# Fitting an antibody to Campylobacter lactoferrin binding protein

How can an antibody cover an oily surface studded with negative charges? Burying hydrocarbon is favorable, but stripping water from a carboxylate is costly unless a polar partner takes its place. Lactoferrin binding protein from Campylobacter poses this problem on helices that mix aromatic rings, leucines and methionines with aspartate and glutamate.

Target sequence: MKKSLLFVALCAFAGQLAAAEMPAACEEYKKVSYDFIDSMAKQAQAQGKKDFDVAATKKEFEADYASIKKMSKEEQESTCNQGIAEVKELENMLKMMGSIK

Starting antibody Fv: VH: EVQLVESGGGVVQPGRSLRLSCAASGFAFFFATMHWVRQAPGKGLEWVAVILFNESLKYYADSVKGRFTISRDNSKSTLYLQMNNLRAEDTAVYYCARNVYYDSDDDDDDYYAIAYWGQGTLVTVSS VL: QSVLTQPPSVSAAPGQKVTISCSGSSSLFGSDSLSWYQQLPGTAPKLLIYDVSKRPSGIPDRFSGSKSGTSATLGITGLQTGDEADYYCGTPDSSLNRYVFGGGTKLTVL

Here is the predicted structure of the unmutated complex.
């Protein structure tokens, strides 16, 4: 009897968790996205603006993030890496626009 | 693969309304900056509107301001254009388009371009 | 009037070189965000050049871009009949958070 039955079950759970869980790039995408949303909320508060709803914005992000879960694992990695790059570029652009002296 | 598919075009009388939709797939839609661009028959490209991921950041061409509303539903990966009080000069093919931001070594110098385009949907306003 | 000015048409023979100009105000050319778009007959526009001179993947190096002062130039060498299209310059208007297209240039390959 192979000890690989327990290892196979763990691999099956890990494989099932990997199929249910997003790739590491997507965990990074989610983290970067949440950090950016929080940064925008701090910027809005510092400018006396109260129309930026952090909770609603994160809820909308999660709805879009759920559509990525429907993609193949390969497409998920590519999409999430592209999303990370876009958040960073968008953050740079908004810093320039928010740089009022 | 990025895909943008517009729908909702048609023939309408002046003063009426239409809503255009653009189904997006193959990219992370939430942070995507989205545009509508139109082209009247035999004419050049005219930018119409832009919406950032944050719905409070919307901008319009003067020719449509007050009549057109850009919006998005991130749960459906869908961009919309509500067109009210349509005029003959609104007759055009309407393109859904996605912006891409390009990195610069200079912190003050962000580059972006309208990198992905749908095939367009025709709106004809005539009596 | 268009804030980005392009010639309405240009033409050249197959294998030749052509340039298409795009000029505007200093405020529009204050950044390097100028792009060129190709629209083949009956099709949607596609991005040809971004950041003044950079080519997206799949665009051959016979397409080139440059900028000097308030004028940008699209260069096309080794003209092919398949290059017959309308070409648009475009740039964000940084003062208004808007996007602006030139009037377009029809390239005819004779």
């Amino acid at each position: 009897m192979k000890k690989s039955l327990l290892f196979v079950a763990l691999c099956a759970f890990a494989g099932q968790l990997a199929a249910a869980e997003m790739p590491a790039a997507c965990e990074e995408y989610k983290k970067v996205s949440y950090d950016f949303i929080d940064s925008m909320a701090k910027q809005a508060q510092a400018q006396g603006k109260k129309d930026f709803d952090v909770a609603a914005t994160k809820k909308e992000f999660e709805a879009d993030y759920a559509s990525i879960k429907k993609m193949s694992k390969e497409e998920q990695e590519s999409t999430c890496n592209q999303g990370i790059a876009e958040v960073k570029e968008l953050e740079n652009m908004l810093k320039m626009m928010g740089s009022i002296k | 693969e990025v895909q943008l598919v517009e729908s909702g075009g048609g023939v309408v009388q002046p003063g009426r309304s239409l809503r255009l939709s653009c189904a997006a797939s193959g990219f992370a839609f939430f942070f995507a900056t989205m545009h509508w661009v139109r082209q009247a028959p035999g004419k050049g490209l005219e930018w119409v509107a832009v919406i950032l991921f944050n719905e409070s950041l919307k901008y319009y061409a003067d020719s449509v301001k007050g009549r057109f509303t850009i919006s998005r539903d991130n749960s459906k990966s869908t961009l919309y254009l509500q067109m009210n009080n349509l005029r003959a000069e609104d007759t055009a093919v309407y393109y859904c388009a996605r912006n891409v931001y390009y990195d610069s070594d200079d912190d003050d110098d962000d580059y972006y371009a309208i990198a992905y385009w749908g095939q367009g949907t025709l709106v004809t306003v005539s009596s | 009037q268009s804030v980005l000015t392009q010639p309405p048409s240009v033409s050249a023979a197959p294998g030749q070189k052509v340039t298409i100009s795009c000029s505007g105000s200093s405020s529009l050319f204050g950044s390097d965000s100028l792009s060129w778009y190709q629209q083949l007959p009956g099709t949607a526009p596609k991005l040809l050049i971004y950041d003044v001179s950079k080519r997206p993947s799949g665009i051959p190096d016979r397409f080139s871009g440059s900028k000097s002062g308030t004028s940008a130039t699209l260069g096309i060498t080794g003209l092919q009949t398949g290059d017959e299209a309308d070409y648009y310059c475009g740039t964000p208007d940084s003062s208004l958070n808007r996007y602006v297209f030139g009037g377009g240039t029809k390239l005819t390959v004779l």

Every complex here is a model, and every binding outcome is predicted from those models rather than measured. Antibody residues are marked heavy or light, all others belong to the target, and numbering runs sequentially along each chain.

At the start, heavy Phe30, Phe31 and Phe53 rest against a patch that includes target Phe36, Phe61 and Leu90, while heavy Arg98 forms a salt bridge with target Glu86.

## Heavy Leu52Ile

Problem: Heavy Leu52Ile moves a methyl branch in CDR-H2. Can so little matter?

Solution: The mutation is predicted to strengthen binding. Leucine only grazes target Met93 and Leu94, whereas isoleucine settles against Met93 and Met97. Its shape probably suits these flexible, nonpolar side chains, although heavy Asn74 loses a hydrogen bond to target Glu60. This mutant becomes the best design so far.

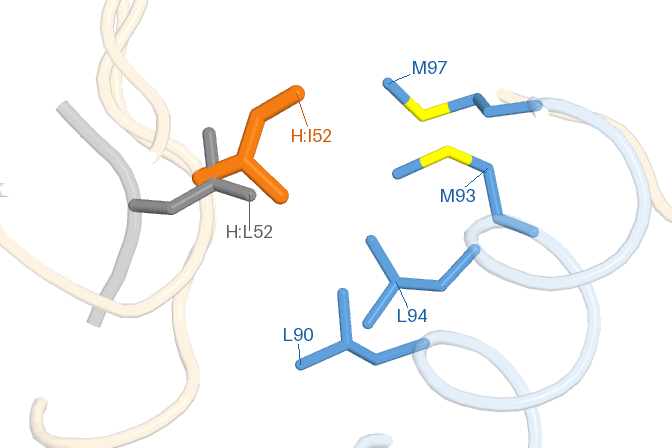
Heavy Leu52Ile, with the old side chain gray, the new one orange, and target Leu90, Met93, Leu94 and Met97 blue. Throughout, dashed lines are the polar contacts of just the one model drawn; the description keeps to bonds found in a majority of the models.

## Heavy Ala28Lys and Phe31Tyr

Problem: What happens when heavy Ala28Lys and Phe31Tyr make CDR-H1 more polar?

Solution: Predicted binding is much weaker. Lysine forms a salt bridge with target Asp64 but gives up alanine's contact with Tyr29 and backbone hydrogen bond to Gln82. Tyrosine hydrogen-bonds to target Ser33 but leaves Phe61 and Leu90. The antibody shifts, and the new polar bonds apparently cannot repay the disrupted fit.

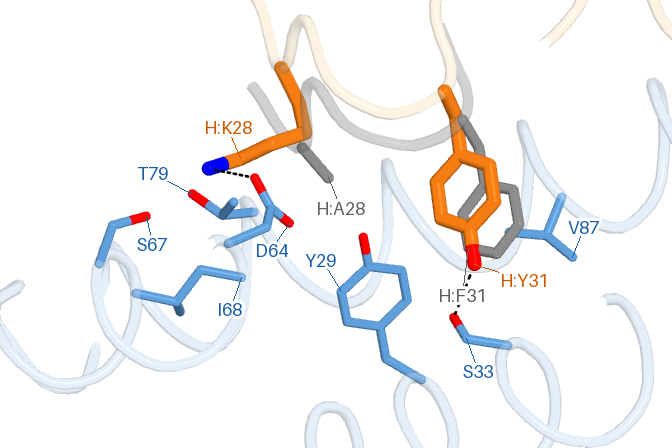
Heavy Ala28Lys and Phe31Tyr near target Tyr29, Ser33, Asp64 and Ile68.

## Heavy Phe29Val and Asn54Ser

Problem: Heavy Phe29Val and Asn54Ser shorten side chains in CDR-H1 and CDR-H2. What follows?

Solution: Predicted affinity is far lower. Both original residues merely brush the target, as does the serine, and valine even gains a backbone hydrogen bond to target Asp64. The cost may be indirect: heavy Phe31 loses target Leu90, and heavy Ile52 loses target Met97.

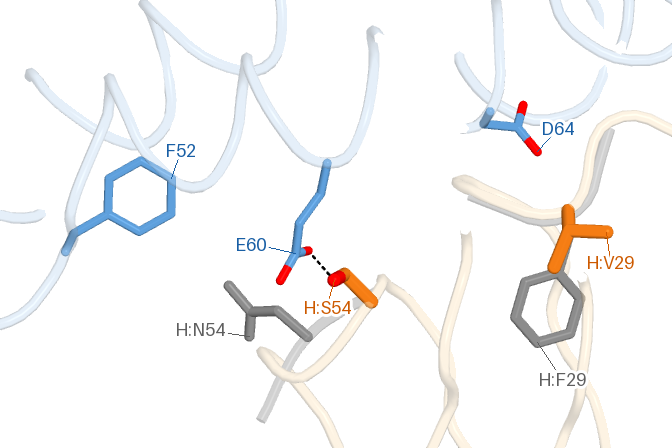
Heavy Phe29Val and Asn54Ser with target Phe52, Glu60 and Asp64.

## Heavy Phe30Met and light Ser95Ile

Problem: How do heavy Phe30Met in CDR-H1 and light Ser95Ile in CDR-L3 fare?

Solution: This mutant is a poorer predicted binder. Methionine keeps target Glu60 and Phe61 and reaches Thr57, but lacks the ring's packing against Ile37 and Asp64. Light Ser95 skims target Met97, while its replacement finds no lasting partner. Either mutation could be responsible.

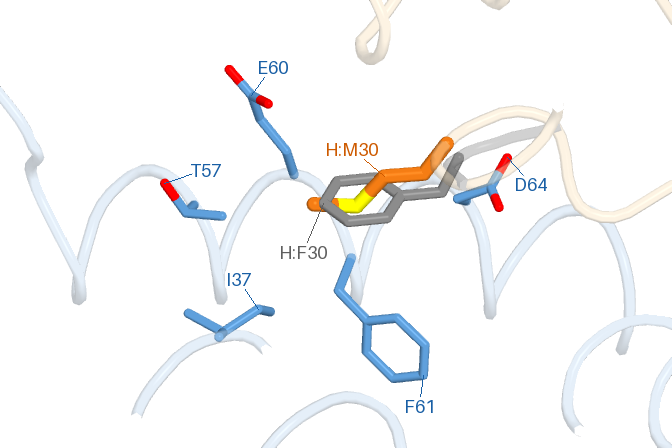
Heavy Phe30Met among target Ile37, Thr57, Glu60, Phe61 and Asp64.

## Heavy Ala28Pro and Asp103Pro

Problem: What comes of constraining CDR-H1 and CDR-H3 with heavy Ala28Pro and Asp103Pro?

Solution: The predicted effect is negative. Heavy Pro28 meets target Ile68 and Thr79 instead of Tyr29, and the backbone hydrogen bond to Gln82 disappears. Removing heavy Asp103 relieves a repulsion from target Glu89 but sacrifices a salt bridge with Lys88. The lost polar bonds may outweigh the gains.

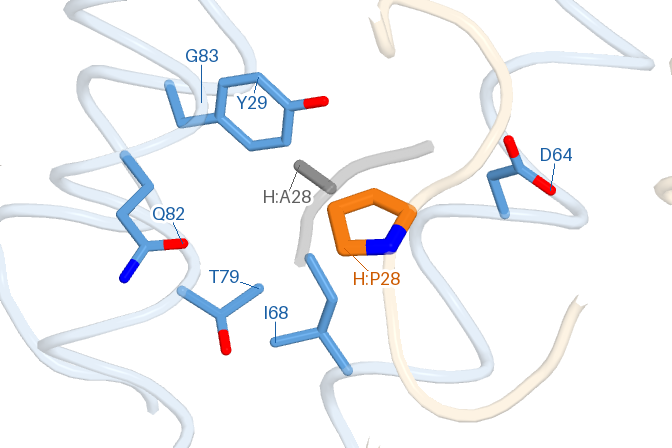
Heavy Ala28Pro near target Tyr29, Ile68, Thr79 and Gln82.

## Heavy Ala28Leu and Phe53Tyr

Problem: Heavy Ala28Leu adds bulk to CDR-H1, and heavy Phe53Tyr adds a hydroxyl to CDR-H2. What results?

Solution: The pair is predicted to weaken binding. Leucine keeps target Tyr29 and adds Ile68 and Thr79, yet the bond to Gln82 is again missing. Tyrosine retains target Phe36, Met40 and Leu90 but loses Phe52. Its hydroxyl may be ill suited to such oily neighbors, though the two effects cannot be separated.

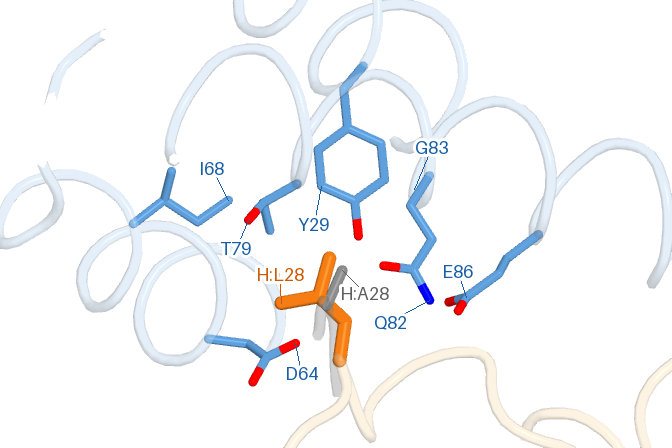
Heavy Ala28Leu beside target Tyr29, Ile68, Thr79 and Gln82.

## Heavy Leu57Pro

Problem: How does CDR-H2 respond to heavy Leu57Pro?

Solution: The mutant is a much poorer predicted binder. Leucine lightly touches target Leu94, while proline lies against Met97. However, heavy Ile52 and light Leu96 both lose that methionine, suggesting that proline gains its contact at their expense.

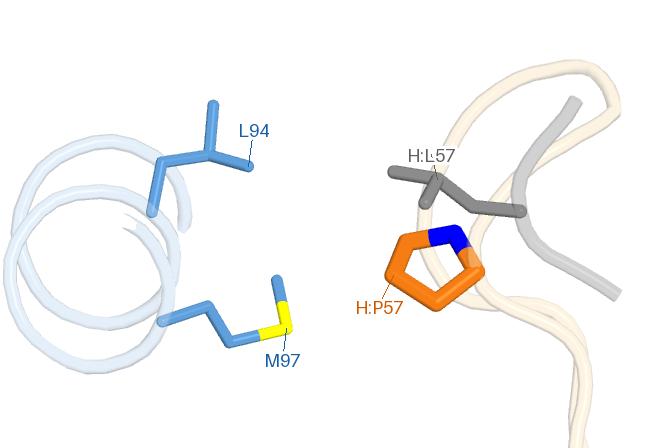
Heavy Leu57Pro with target Leu94 and Met97.

## Heavy Phe30His and Leu57Ile

Problem: What about a polar ring from heavy Phe30His, together with heavy Leu57Ile?

Solution: The predicted effect is strongly negative. Histidine adds a hydrogen bond to target Asp64 but loses phenylalanine's contact with Ile37. Heavy Ile57, like proline, moves onto target Met97 as heavy Ile52 and light Leu96 lose it. Poorer nonpolar packing at either site could explain the result.

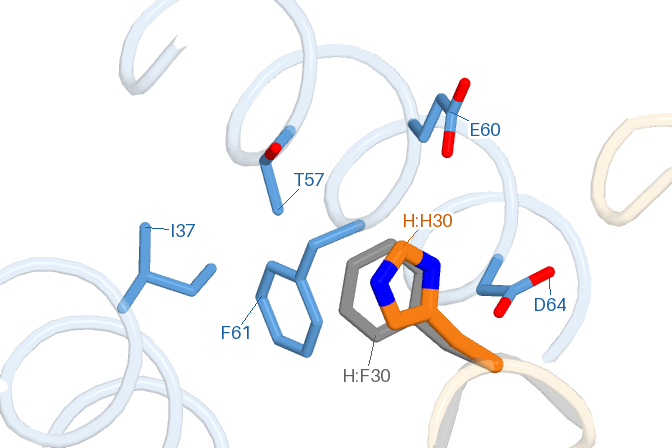
Heavy Phe30His among target Ile37, Glu60, Phe61 and Asp64.

## Heavy Asn99Asp

Problem: Heavy Asn99Asp turns a CDR-H3 amide into an acid. Does it matter?

Solution: Predicted affinity is lower. Asparagine sits at the edge of target Glu86, whereas aspartate has no steady partner, perhaps because like charges repel. Hydrogen bonds appear elsewhere, but heavy Ile52 and light Leu96 slip off target Met97.

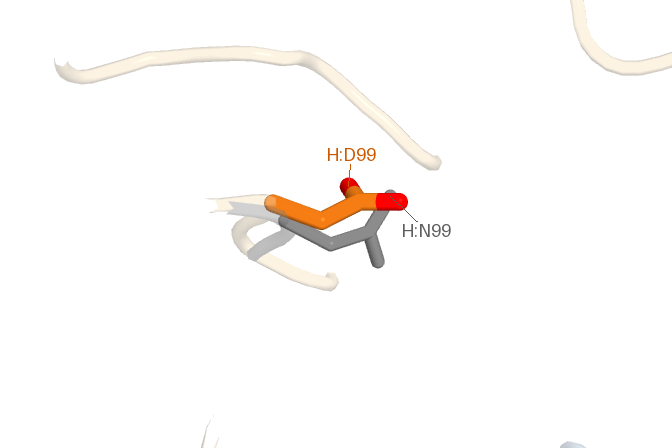
Heavy Asn99Asp, with no target residue near enough to be drawn.

## Heavy Phe53Ile and Tyr59Phe

Problem: What do heavy Phe53Ile and Tyr59Phe do together in CDR-H2?

Solution: They are predicted to weaken binding greatly. Isoleucine keeps target Met40 and Leu90 but misses Phe36 and Phe52, which the ring reaches. Heavy Phe59 lacks tyrosine's contact with target Met97, and packing also thins around heavy Ala28, Phe31 and Ile52. The hydrophobic face seems less well covered.

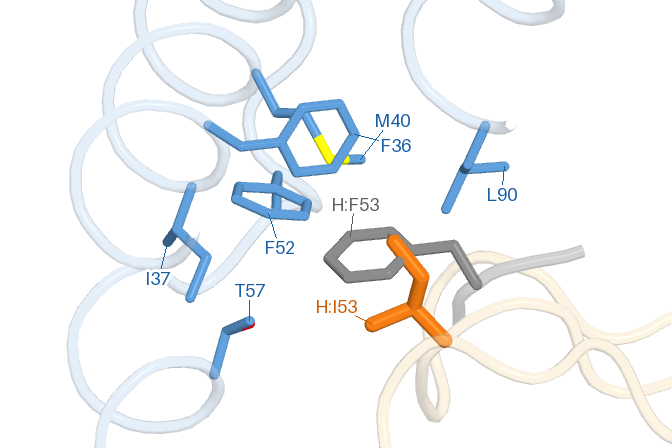
Heavy Phe53Ile near target Phe36, Met40, Phe52 and Leu90.

## Heavy Phe29Leu

Problem: Heavy Phe29Leu exchanges a CDR-H1 ring for a branched chain. What is the effect?

Solution: Predicted binding is far weaker. Both side chains only graze target Asp64, so their own contacts do not explain it. Neighboring heavy Phe30 loses its backbone hydrogen bond to that aspartate, suggesting that heavy Phe29 supports the loop's shape.

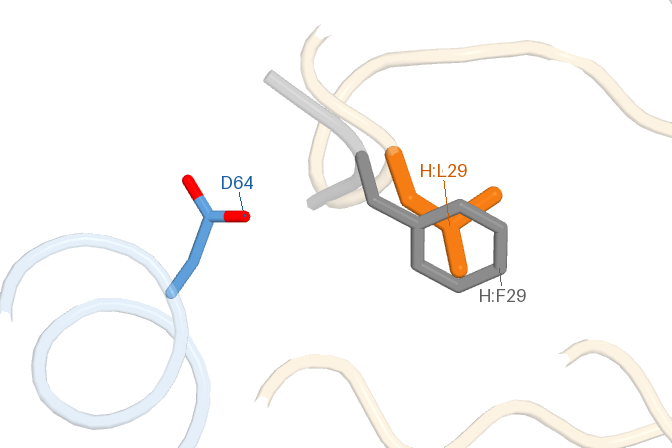
Heavy Phe29Leu beside target Asp64.

## Heavy Tyr59Phe

Problem: What does heavy Tyr59Phe do alone?

Solution: Predicted affinity is essentially unchanged, and tyrosine stays. Either ring rests on target Met97, so the hydroxyl appears dispensable. This points to heavy Phe53Ile, alone or through the combination, as the source of the earlier pair's large loss.

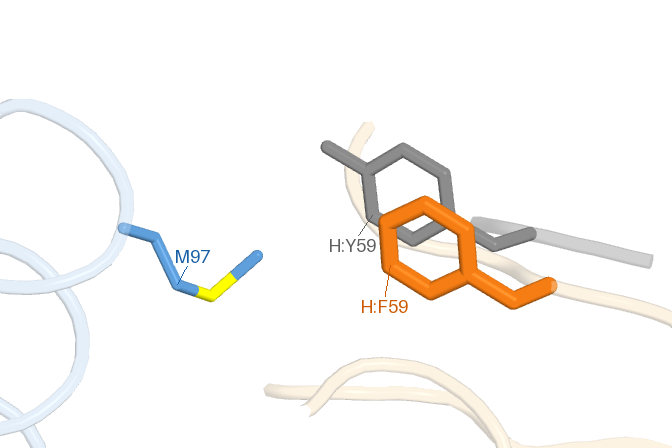
Heavy Tyr59Phe beside target Met97.

## Heavy Arg98Tyr and Asp110Tyr

Problem: Heavy Arg98Tyr and Asp110Tyr replace CDR-H3 charges with rings. How does the mutant compare?

Solution: The predicted effect is about neutral, and neither is kept. Heavy Tyr98 replaces the salt bridge to target Glu86 with packing there and hydrogen bonds to Gln82 and Glu86. Heavy Tyr110 reaches target Glu89 and Met93, where aspartate has no stable contact. These gains may simply offset the lost charge pair.

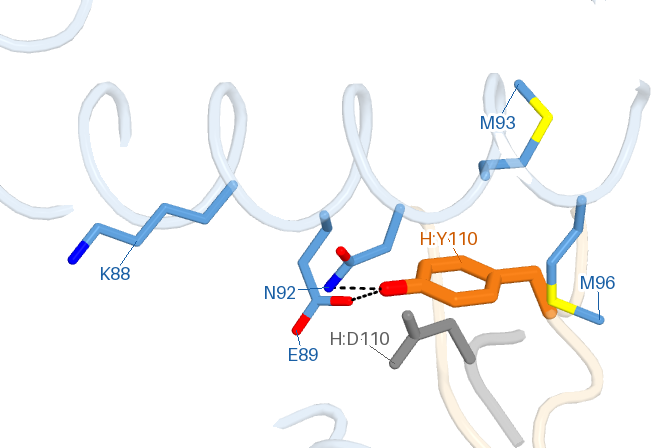
Heavy Asp110Tyr near target Glu89, Asn92, Met93 and Met96.

## Heavy Phe29Val and Tyr59Asp

Problem: What if heavy Phe29Val is paired with heavy Tyr59Asp?

Solution: Predicted binding is weaker. Valine, like phenylalanine, scarcely meets target Asp64 and may support the loop less well. Aspartate, a poor chemical match for methionine, gives up tyrosine's contact with target Met97, which heavy Ile52 also loses.

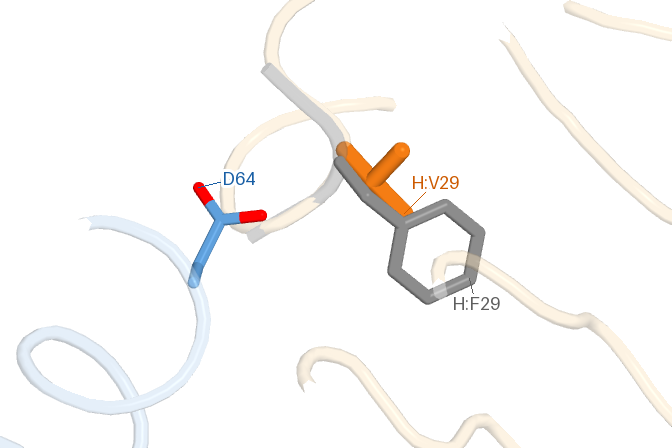
Heavy Phe29Val beside target Asp64.

## Heavy Phe30Leu and Ile52Val

Problem: Heavy Phe30Leu and Ile52Val make two side chains smaller but keep them nonpolar. What happens?

Solution: The result is a poorer predicted binder. Leucine holds only target Phe61, losing Ile37, Glu60 and Asp64. Valine keeps target Met93 but falls short of Met97. Reach seems to matter as well as oiliness.

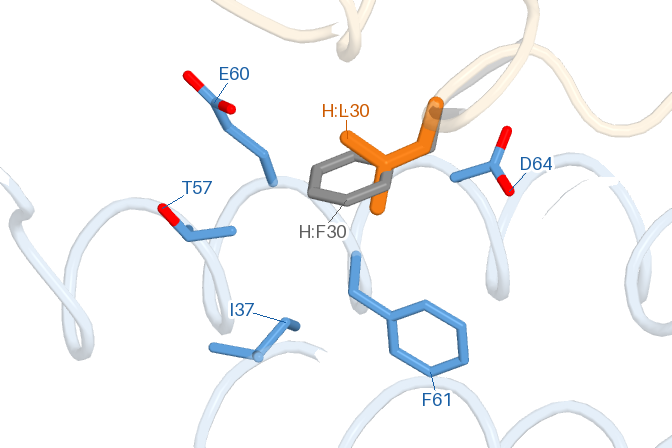
Heavy Phe30Leu among target Ile37, Glu60, Phe61 and Asp64.

## Heavy Val100Phe and Tyr111Phe

Problem: How does CDR-H3 respond to heavy Val100Phe and Tyr111Phe?

Solution: Predicted affinity is higher. Neither original residue steadily engages the target. Now heavy Phe100 covers target Gln82, Ala85 and Glu86, and heavy Phe111 covers target Glu89, Leu90 and Met93. Even glutamate has a hydrocarbon stem on which a ring can lie. Heavy Asn74 also regains its bond to target Glu60, and the gains apparently outweigh light Leu96 leaving target Met96 and Met97. Both mutations join the best design so far.

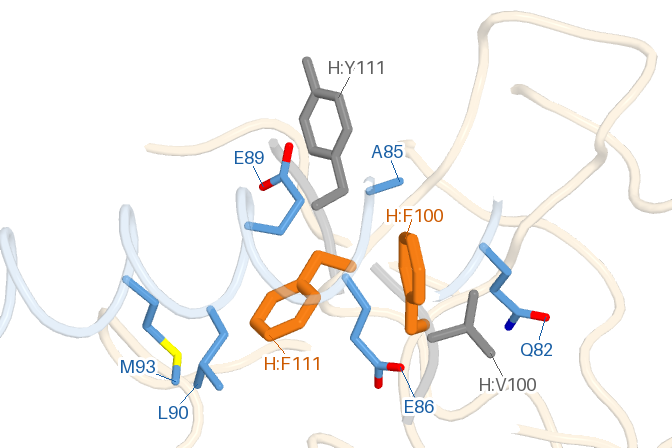
Heavy Val100Phe and Tyr111Phe, with the old binder laid onto the new pose, near target Gln82, Ala85, Glu86, Glu89, Leu90 and Met93.

## Heavy Phe31Trp and Asp109Tyr

Problem: Heavy Phe31Trp and Asp109Tyr enlarge side chains in CDR-H1 and CDR-H3. What follows?

Solution: The predicted effect is positive. Tryptophan leaves target Phe61 but keeps the old ring's other partners, adds Ile37, Met40 and Glu86, and hydrogen-bonds to Ser33. Unlike the earlier heavy Tyr31, it combines that bond with broader packing. Heavy Asp109 only brushes target Ala85, whereas tyrosine lies against Ala85 and Glu89 and hydrogen-bonds to the latter, removing an acid from an acidic neighborhood. Either or both may contribute, and both are carried forward.

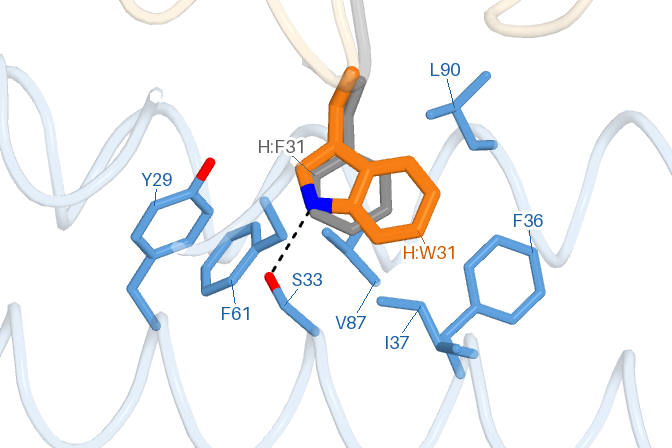
Heavy Phe31Trp among target Tyr29, Ser33, Phe36, Ile37, Phe61, Val87 and Leu90.

## Heavy Phe53Trp

Problem: What does the larger ring of heavy Phe53Trp do in CDR-H2?

Solution: Predicted binding stays about level, so phenylalanine remains. Both rings contact target Met40 and Leu90. Tryptophan gains target Phe52 and Thr57 while surrendering Leu94, apparently an even trade.

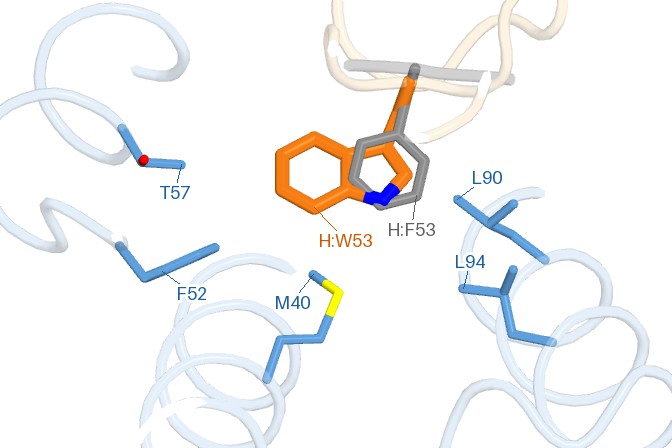
Heavy Phe53Trp with target Met40, Phe52, Thr57, Leu90 and Leu94.

## The resulting antibody

The best design overall carries heavy Phe31Trp, Leu52Ile, Val100Phe, Asp109Tyr and Tyr111Phe. Its predicted binding is far stronger than the starting antibody's, and its interface is modeled with confidence.

Final sequence: VH: EVQLVESGGGVVQPGRSLRLSCAASGFAFFWATMHWVRQAPGKGLEWVAVIIFNESLKYYADSVKGRFTISRDNSKSTLYLQMNNLRAEDTAVYYCARNFYYDSDDDDYDFYAIAYWGQGTLVTVSS VL: QSVLTQPPSVSAAPGQKVTISCSGSSSLFGSDSLSWYQQLPGTAPKLLIYDVSKRPSGIPDRFSGSKSGTSATLGITGLQTGDEADYYCGTPDSSLNRYVFGGGTKLTVL

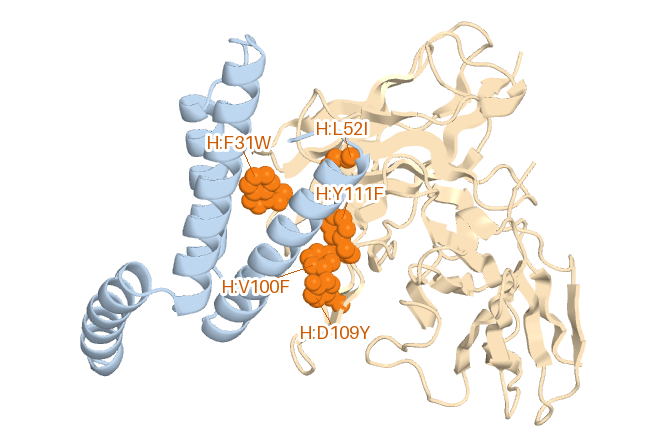
The final complex, with the target pale blue, the antibody pale orange and the mutated side chains as orange spheres.

## What this target wants

The predictions favor broad aromatic coverage, mostly from the heavy chain. Heavy Trp31 fills the patch around target Phe36 and Val87 while bonding to Ser33, heavy Phe30 lies on target Phe61, and phenylalanine or tryptophan at heavy 53 covers target Met40 and Leu90. Around target Met93 and Met97, they favor isoleucine at heavy 52 and a ring at heavy 59.

Along the acidic stretch bearing target Glu86 and Glu89, the favored design lays down heavy Phe100, Tyr109 and Phe111 and keeps the salt bridge from heavy Arg98. These rings and heavy Trp31 arrive in paired mutations, so their individual contributions remain uncertain.

The predictions disfavor shrinking heavy Phe29 despite its slight contact, placing proline at heavy 57, or adding an acid at heavy 99. Paired mutants also caution against replacing heavy Ala28 or Phe30, or removing the ring at heavy 53. Above all, they favor new contacts that leave most of the existing hydrophobic packing in place.